The binder covers one flank of an acylphosphatase from Bacillaceae, a surface made up of an exposed β-strand, the helix beside it and a few residues near the start of the chain. The binder is an 88-residue minibinder that lays its second strand along the target's strand and its second helix over the neighbouring surface. Every structure and outcome here is computed, so each verdict reflects a predicted interface and not an experiment.

Target sequence: MAKLHAHMIISGRVQGVGFRFTTLQLADKYGITGWVRNLPDSTVEIEAEGKAEQLYQFIDQIKAGPSRVAKVRNVELSISDQLINYRTFNLKH

Starting binder: MSKAEKRAKKIMKKLIKLVKKLRKKLGDDDAITMSPKFKNGFLTVRLRFNLDDPKNRKLVSKLFLKIFRKFPEFAEEKEEERRRRRRQ

Structure prediction before any mutation:
Amino acid sequence: MAKLHAHMIISGRVQGVGFRFTTLQLADKYGITGWVRNLPDSTVEIEAEGKAEQLYQFIDQIKAGPSRVAKVRNVELSISDQLINYRTFNLKH
Amino acid sequence: MSKAEKRAKKIMKKLIKLVKKLRKKLGDDDAITMSPKFKNGFLTVRLRFNLDDPKNRKLVSKLFLKIFRKFPEFAEEKEEERRRRRRQ
């Protein structure tokens, strides 16, 4: 019902392992808008907005490692009721 | 203090208690950290999950769900308050 905003910094074996592509697939599955990008420090950054239950499910899948070869070791997460109102889910540079 | 601010403080207190329970069940004060903030009418909760200990991954996932079920309640109550103000 209520939409929430999430920002994530994900650390571990998360670049070069299909993480961003799998994140796009999960976003489509749960109706999530926002973006995902690789950062120069080898982390992945995600901005995600969606209905609360679907957003939780999306985050839970990301935290578990969305691809088989990814290994998530640390997640920094900010959840807010302040929305950006993203319309799509994209790769960001 | 506004009604939204009072609700945010109530929710923040509940989240702090849940995180304390999580840390106690895990036996590790550093498995999860949390910093709630209410600013400009918006509630933000920053969290860090240390997932290096595989024994705790399932417990952290279960308790993560409990932590974030409180957040949607706040957002719904805030939206209902906005609707009431528009009619007044």

Replacements are always in the binder, and three-letter residue names belong to the target unless marked otherwise. Each mutant is built on, and compared with, the current lead, which at first is the starting binder.

What happens on changing phenylalanine 42 to glutamine, leucine 47 to glutamine and phenylalanine 49 to tyrosine? These strand residues rest against Asp81 and Gln82, Leu77, and Val75 and Leu77, respectively. The modelled interface deteriorates sharply. The tyrosine leans on Lys63 instead of the two hydrophobic side chains, and although both glutamines still reach the target, the binder's Leu43 loses its backbone bonds to Asp81. Added polarity along a greasy strip may be the cost.

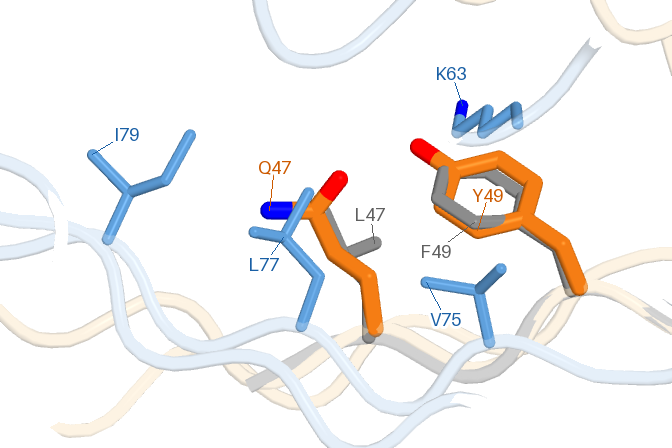
Phenylalanine 49 to tyrosine and leucine 47 to glutamine near Lys63, Val75, Leu77 and Ile79, with old side chains gray, new ones orange and target residues blue. Dashes in these pictures mark polar contacts in a single prediction; the text counts only contacts that most of the models share.

How about phenylalanine 42 to histidine, phenylalanine 49 to leucine and leucine 65 to arginine? The two rings sit as before, and the leucine, in the helix, touches Tyr56. The combination is predicted to be helpful and becomes the current lead. Histidine hydrogen-bonds to Asp81, the new leucine holds Val75, and arginine still lies against Tyr56. Polar groups may suit the outer positions, though no single replacement can take the credit.

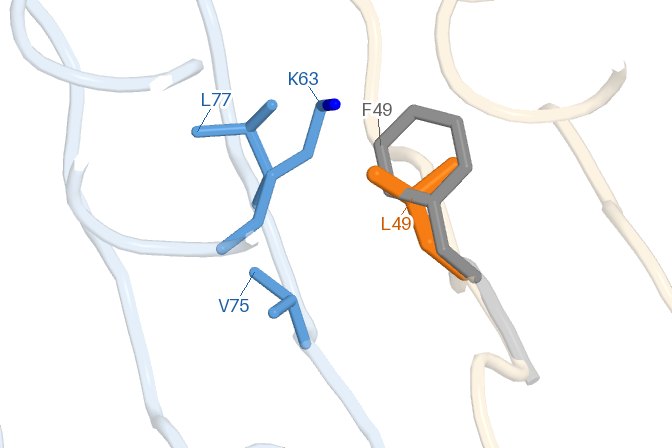
Phenylalanine 49 to leucine, with Lys63, Val75 and Leu77.

What follows from leucine 47 to alanine, leucine 51 to phenylalanine and phenylalanine 74 to serine? The first meets Leu77, the second reaches from a loop to Lys63 and Arg73, and the third only grazes Asp81. This mutant is predicted to be very harmful. The new ring adds Val72 and Val75 to its neighbours, but serine loses touch and alanine keeps only its backbone bond to Leu77. Leaving that hydrophobic side chain uncovered is a plausible cause.

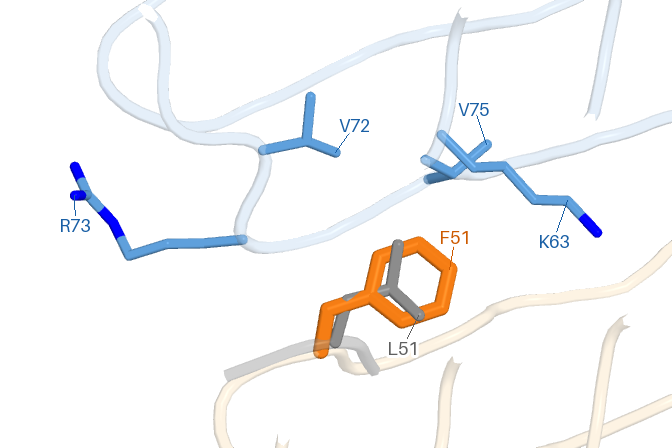
Leucine 51 to phenylalanine, with Lys63, Val72, Arg73 and Val75.

Where do leucine 47 to glutamine, arginine 57 to glutamate and phenylalanine 68 to valine take the design? Besides the leucine's contact with Leu77, the arginine bonds to the backbone of Lys63 and Val72, and the ring spans Leu4, Ala52, Leu55, Tyr56, Ile59 and Ile79. The modelled interface deteriorates. Glutamine stays on Leu77, glutamate finds no lasting partner, and valine reaches only Ala52 and Tyr56, probably too small for this hydrophobic patch.

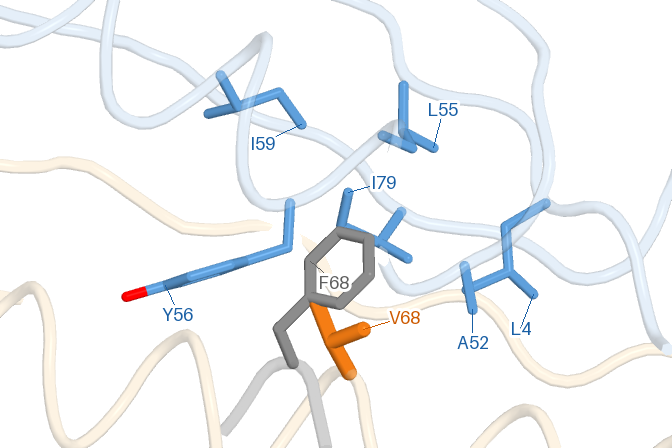
Phenylalanine 68 to valine, with Leu4, Ala52, Leu55, Tyr56, Ile59 and Ile79.

What is the effect of asparagine 50 to arginine, leucine 51 to glycine and glutamate 79 to leucine? The asparagine brushes Arg73 and Asn74, the leucine lies against Lys63 and Arg73, and the glutamate has no regular partner. Together they are predicted to be harmful. Positions 50 and 79 gain nothing, while glycine keeps only the backbone bond to Arg73. The binder's Leu49 also slips off Val75, so a floppier loop may be loosening this end of the strand.

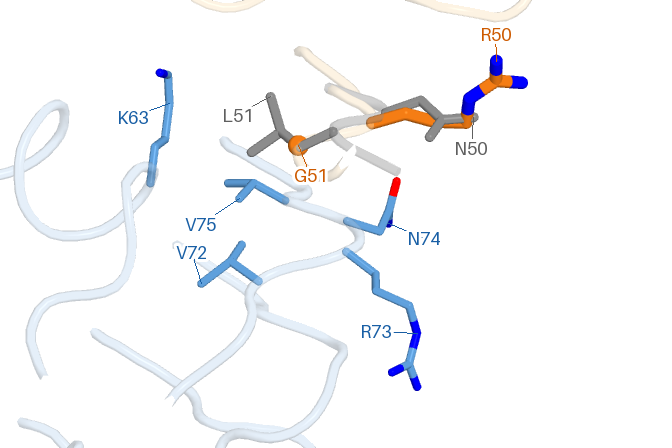
Leucine 51 to glycine and asparagine 50 to arginine, with Lys63 and Val72 through Val75.

What comes of leucine 43 to isoleucine and valine 45 to alanine? Both bond through their backbones, to Asp81 and Ile79 respectively. The modelled interface gets worse. Those bonds survive, so the contacts offer little explanation. Alanine is a poorer strand former than valine, which might matter.

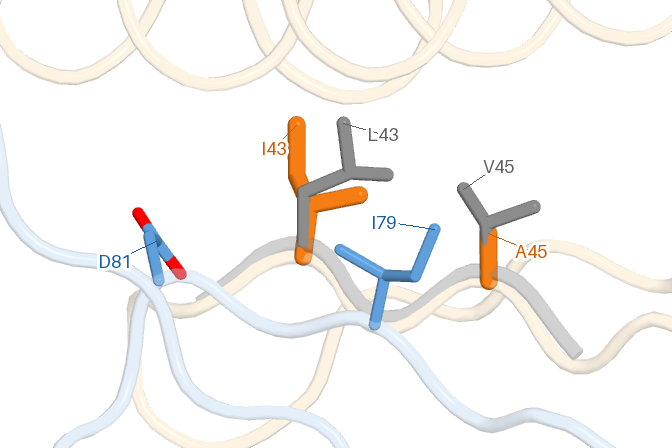
Leucine 43 to isoleucine and valine 45 to alanine, with Ile79 and Asp81.

How does the binder take leucine 43 to lysine, arginine 46 to lysine and leucine 51 to phenylalanine? These residues respectively bond to Asp81, skim Leu77 and Ser78, and lean on Lys63 and Arg73. The mutant is predicted to be harmless, with no gain, so the current lead stays. Each new residue keeps its predecessor's contacts. This suggests that the ring at 51 was not the main trouble when it accompanied alanine 47 and serine 74.

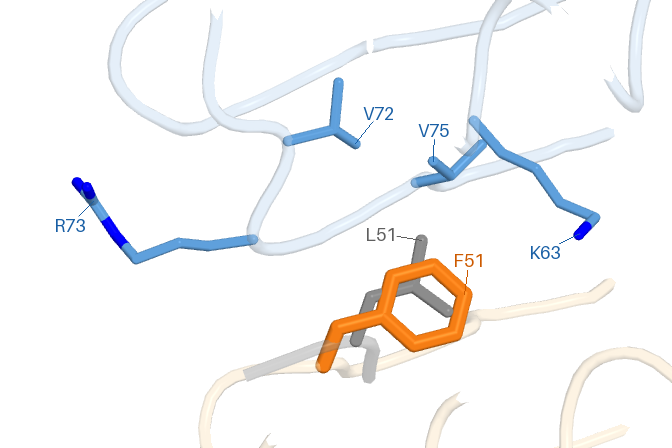
Leucine 51 to phenylalanine, shown beside Lys63, Val72, Arg73 and Val75.

And leucine 49 to tyrosine, aspartate 52 to methionine and glutamate 79 to tyrosine? The leucine covers Val75, the aspartate holds Arg73 by a salt bridge and a backbone bond, and the glutamate makes no sustained contact. The prediction is a harmful one. Methionine merely rests on Arg73, position 79 remains idle, and the tyrosine at 49 touches Lys63 as well as Val75. Tyrosine there has now featured in two setbacks, hinting at a poor fit, though the lost bonds to Arg73 may contribute.

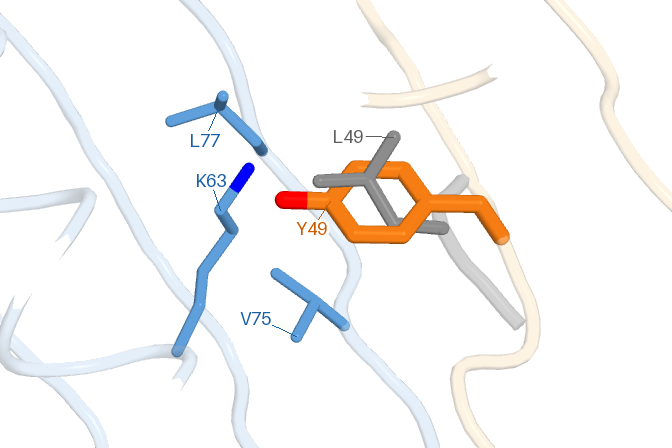
Leucine 49 to tyrosine, with Lys63, Val75 and Leu77.

What about arginine 46 to glutamate and arginine 48 to asparagine? The first hardly reaches Leu77 and Ser78, while the second forms a salt bridge with Glu76. The modelled interface holds about level. Glutamate stays marginal, and asparagine swaps the salt bridge for a hydrogen bond to Asn74. Such exposed charge pairs compete with water and may be worth little.

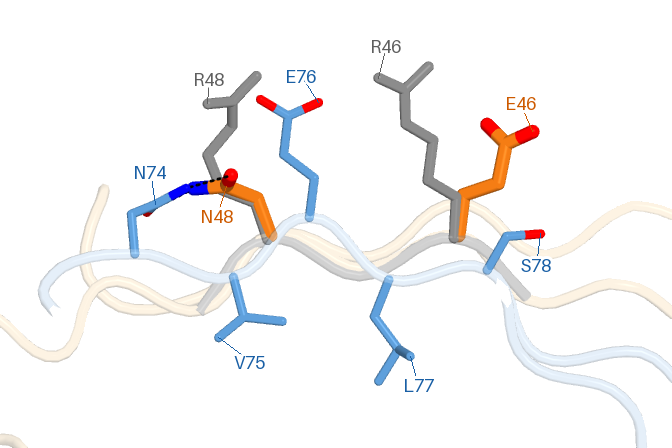
Arginine 48 to asparagine and arginine 46 to glutamate, with Asn74 through Ser78.

What results from aspartate 52 to glutamate, phenylalanine 71 to methionine and proline 72 to glutamate? The aspartate pairs with Arg73, the ring touches Leu4, Ile79 and Ser80, and the proline meets Ala52. The modelled interface improves, making this the current lead. All three keep their neighbours, though the bonds to Arg73 go, and the binder's Ser61 and Arg65 now engage Asp60 and Glu53. Removing a proline from within the helix may let it settle better.

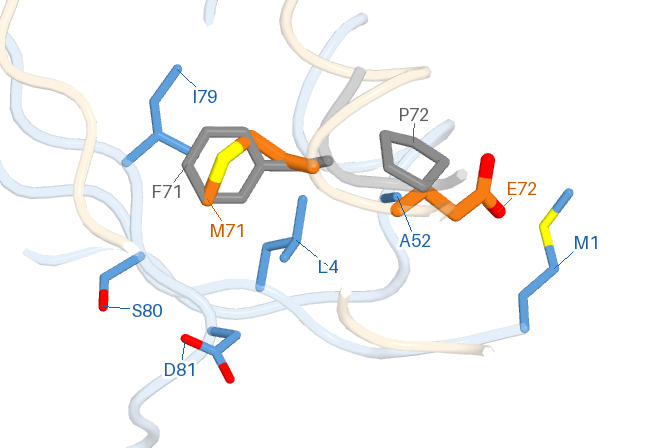
Phenylalanine 71 to methionine and proline 72 to glutamate, with Leu4, Ala52, Ile79 and Ser80.

How do arginine 57 to glutamate, phenylalanine 68 to isoleucine and phenylalanine 74 to tyrosine fare? The arginine bonds to the backbone of Lys63 and Val72, the first ring covers the patch around Tyr56, and the second touches Asp81. They are predicted to be harmless, without displacing the current lead. Glutamate forms a salt bridge with Lys63, and tyrosine stays on Asp81. Isoleucine reaches Leu4 and Ile79 as well as Ala52 and Tyr56, perhaps giving enough cover where valine did not.

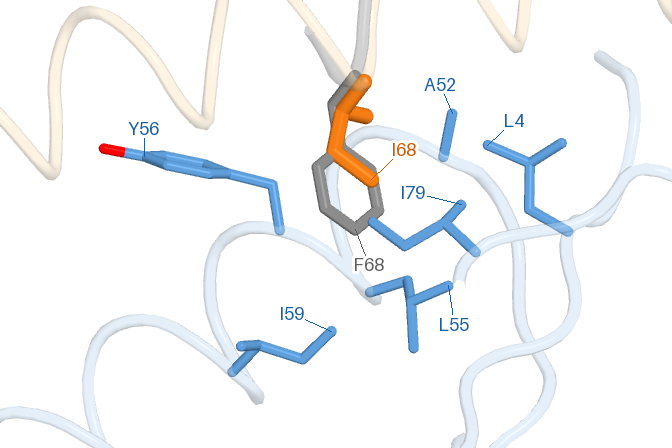
Phenylalanine 68 to isoleucine, with Leu4, Ala52, Leu55, Tyr56, Ile59 and Ile79.

What if phenylalanine 68 to isoleucine comes with leucine 47 to lysine and glutamate 52 to methionine? The ring lies on that same patch, the leucine on Leu77 and the glutamate on Arg73. A large deterioration appears in the modelled interface. Lysine and methionine keep those partners, but the binder's Ser61 and Phe64 lose Lys63. Since isoleucine was just tolerated, a charge pressed against Leu77 is the likeliest cause, although methionine cannot be cleared.

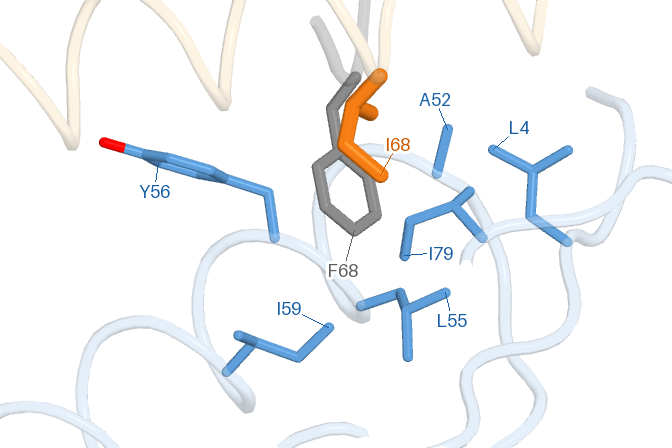
Phenylalanine 68 to isoleucine, shown among Leu4, Tyr56, Ile59 and Ile79.

What does reversing two charges do, with glutamate 52 to lysine and glutamate 72 to lysine? The glutamates rest on Arg73 and Ala52. The swap is predicted to be harmless and brings no advance. Both lysines take up the same contacts, so negative charge seems unnecessary at either position.

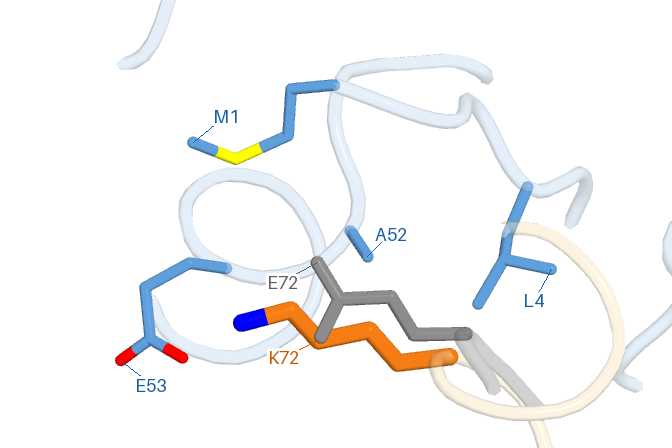
Glutamate 72 to lysine, with Met1, Leu4, Ala52 and Glu53.

How much rides on histidine 42 to serine and arginine 69 to isoleucine? The histidine touches Gln82, and the arginine just brushes Glu53. The modelled interface is essentially unchanged. Serine only skims Asp81 and Gln82, and isoleucine makes no lasting contact, which suggests these peripheral positions contribute little.

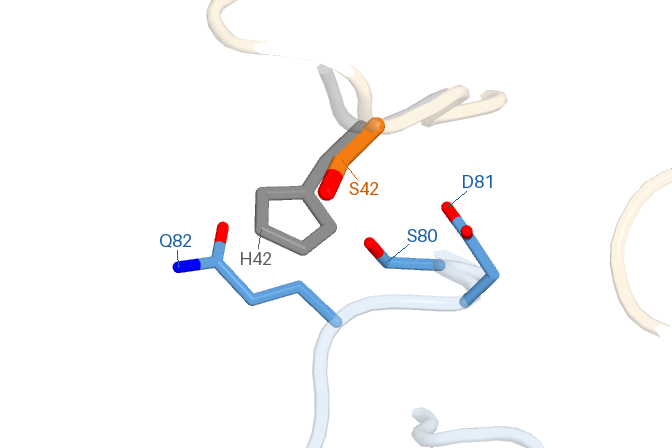
Histidine 42 to serine, with Ser80, Asp81 and Gln82.

What happens with arginine 46 to serine and phenylalanine 64 to leucine? The arginine lies against Ser78, and the ring against Tyr56, Ile59, Lys63 and Leu77. The pair is predicted to be helpful and is carried forward as the current lead. Serine hydrogen-bonds to Ser78. Leucine keeps only Tyr56 and Lys63, but the binder's Arg57 and Val60 add contacts with Lys63, and its Ser61 with Tyr56. The smaller side chain may let the helices draw closer, though the two replacements are not separated.

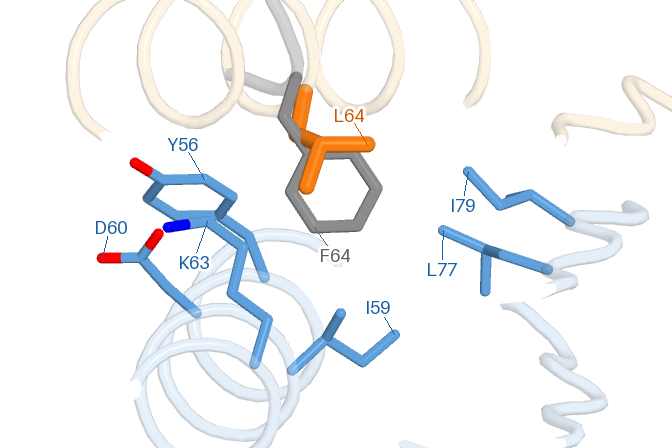
Phenylalanine 64 to leucine, with Tyr56, Ile59, Asp60, Lys63, Leu77 and Ile79.

What of leucine 26 to methionine, arginine 48 to asparagine and arginine 86 to alanine? Only the arginine at 48 reaches the target, lightly, from Asn74 to Glu76. The modelled interface neither gains nor loses. Asparagine again bonds to Asn74, and the other two remain out of contact, consistent with little depending on these side chains.

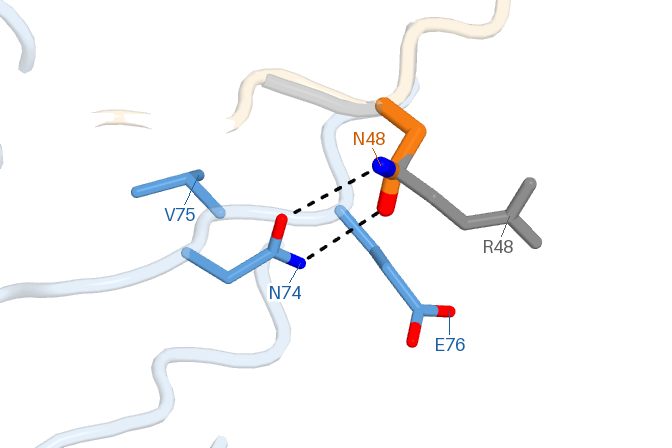
Arginine 48 to asparagine, with Asn74, Val75 and Glu76.

What follows from leucine 43 to tyrosine and glutamate 72 to proline? The leucine's backbone bonds to Ser80 and Asp81, and the glutamate touches Ala52. This mutant is predicted to be harmful. Tyrosine keeps the bonds to Asp81 but not Ser80, while proline touches Leu4 as well as Ala52. Since both glutamate and lysine serve at 72, proline's disruption of the helix is a reasonable suspect, though the tyrosine may share the blame.

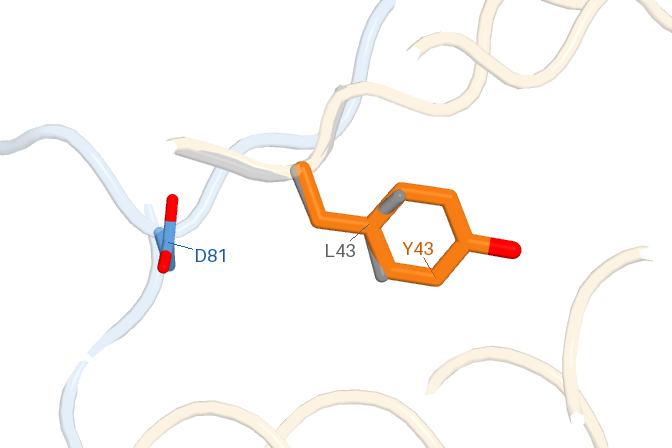
Leucine 43 to tyrosine, with Asp81.

The best design is therefore the one that acquired serine 46 and leucine 64. It also carries the binder's His42, Leu49, Glu52, Arg65, Met71 and Glu72, and its confidently predicted interface is far better than the starting one.

Final binder: MSKAEKRAKKIMKKLIKLVKKLRKKLGDDDAITMSPKFKNGHLTVSLRLNLEDPKNRKLVSKLLRKIFRKMEEFAEEKEEERRRRRRQ

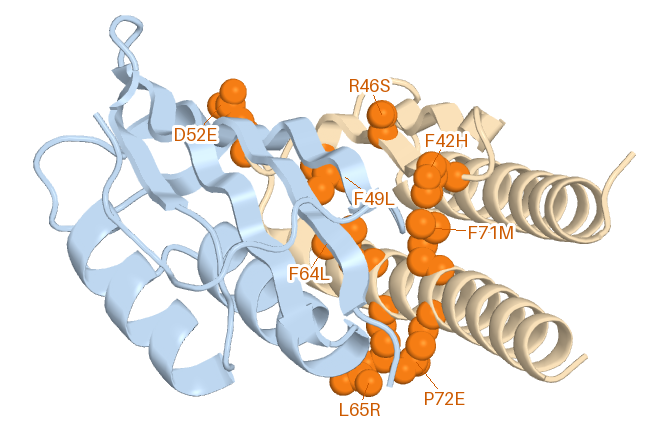
The whole final complex, with the target pale blue, the binder pale orange and side chains that differ from the start as orange spheres.

Against this target, the predictions favor a strand whose positions 43, 45, 47, 49 and 51 pair through the backbone with Asp81, Ile79, Leu77, Val75 and Arg73. They favor leucine at 47 and 49 to cover Leu77 and Val75, valine at 45, and a sizeable hydrophobic residue at 51. On the helix, they favor phenylalanine or isoleucine at 68 for the patch around Leu4, Tyr56 and Ile79, flanked by leucine at 64 and methionine at 71. Polar residues at 57, 61 and 65 can meet Lys63, Asp60 and Glu53, while 42, 46 and 48 accept varied polar side chains.

The predictions disfavor small, polar or charged residues at 47, alanine at 45, isoleucine or tyrosine at 43, tyrosine at 49, glycine at 51, methionine at 52, valine at 68 and proline at 72. All of these arrived alongside other replacements, so the warning is firmest at 47, where every mutant that gave up leucine fared worse in the model.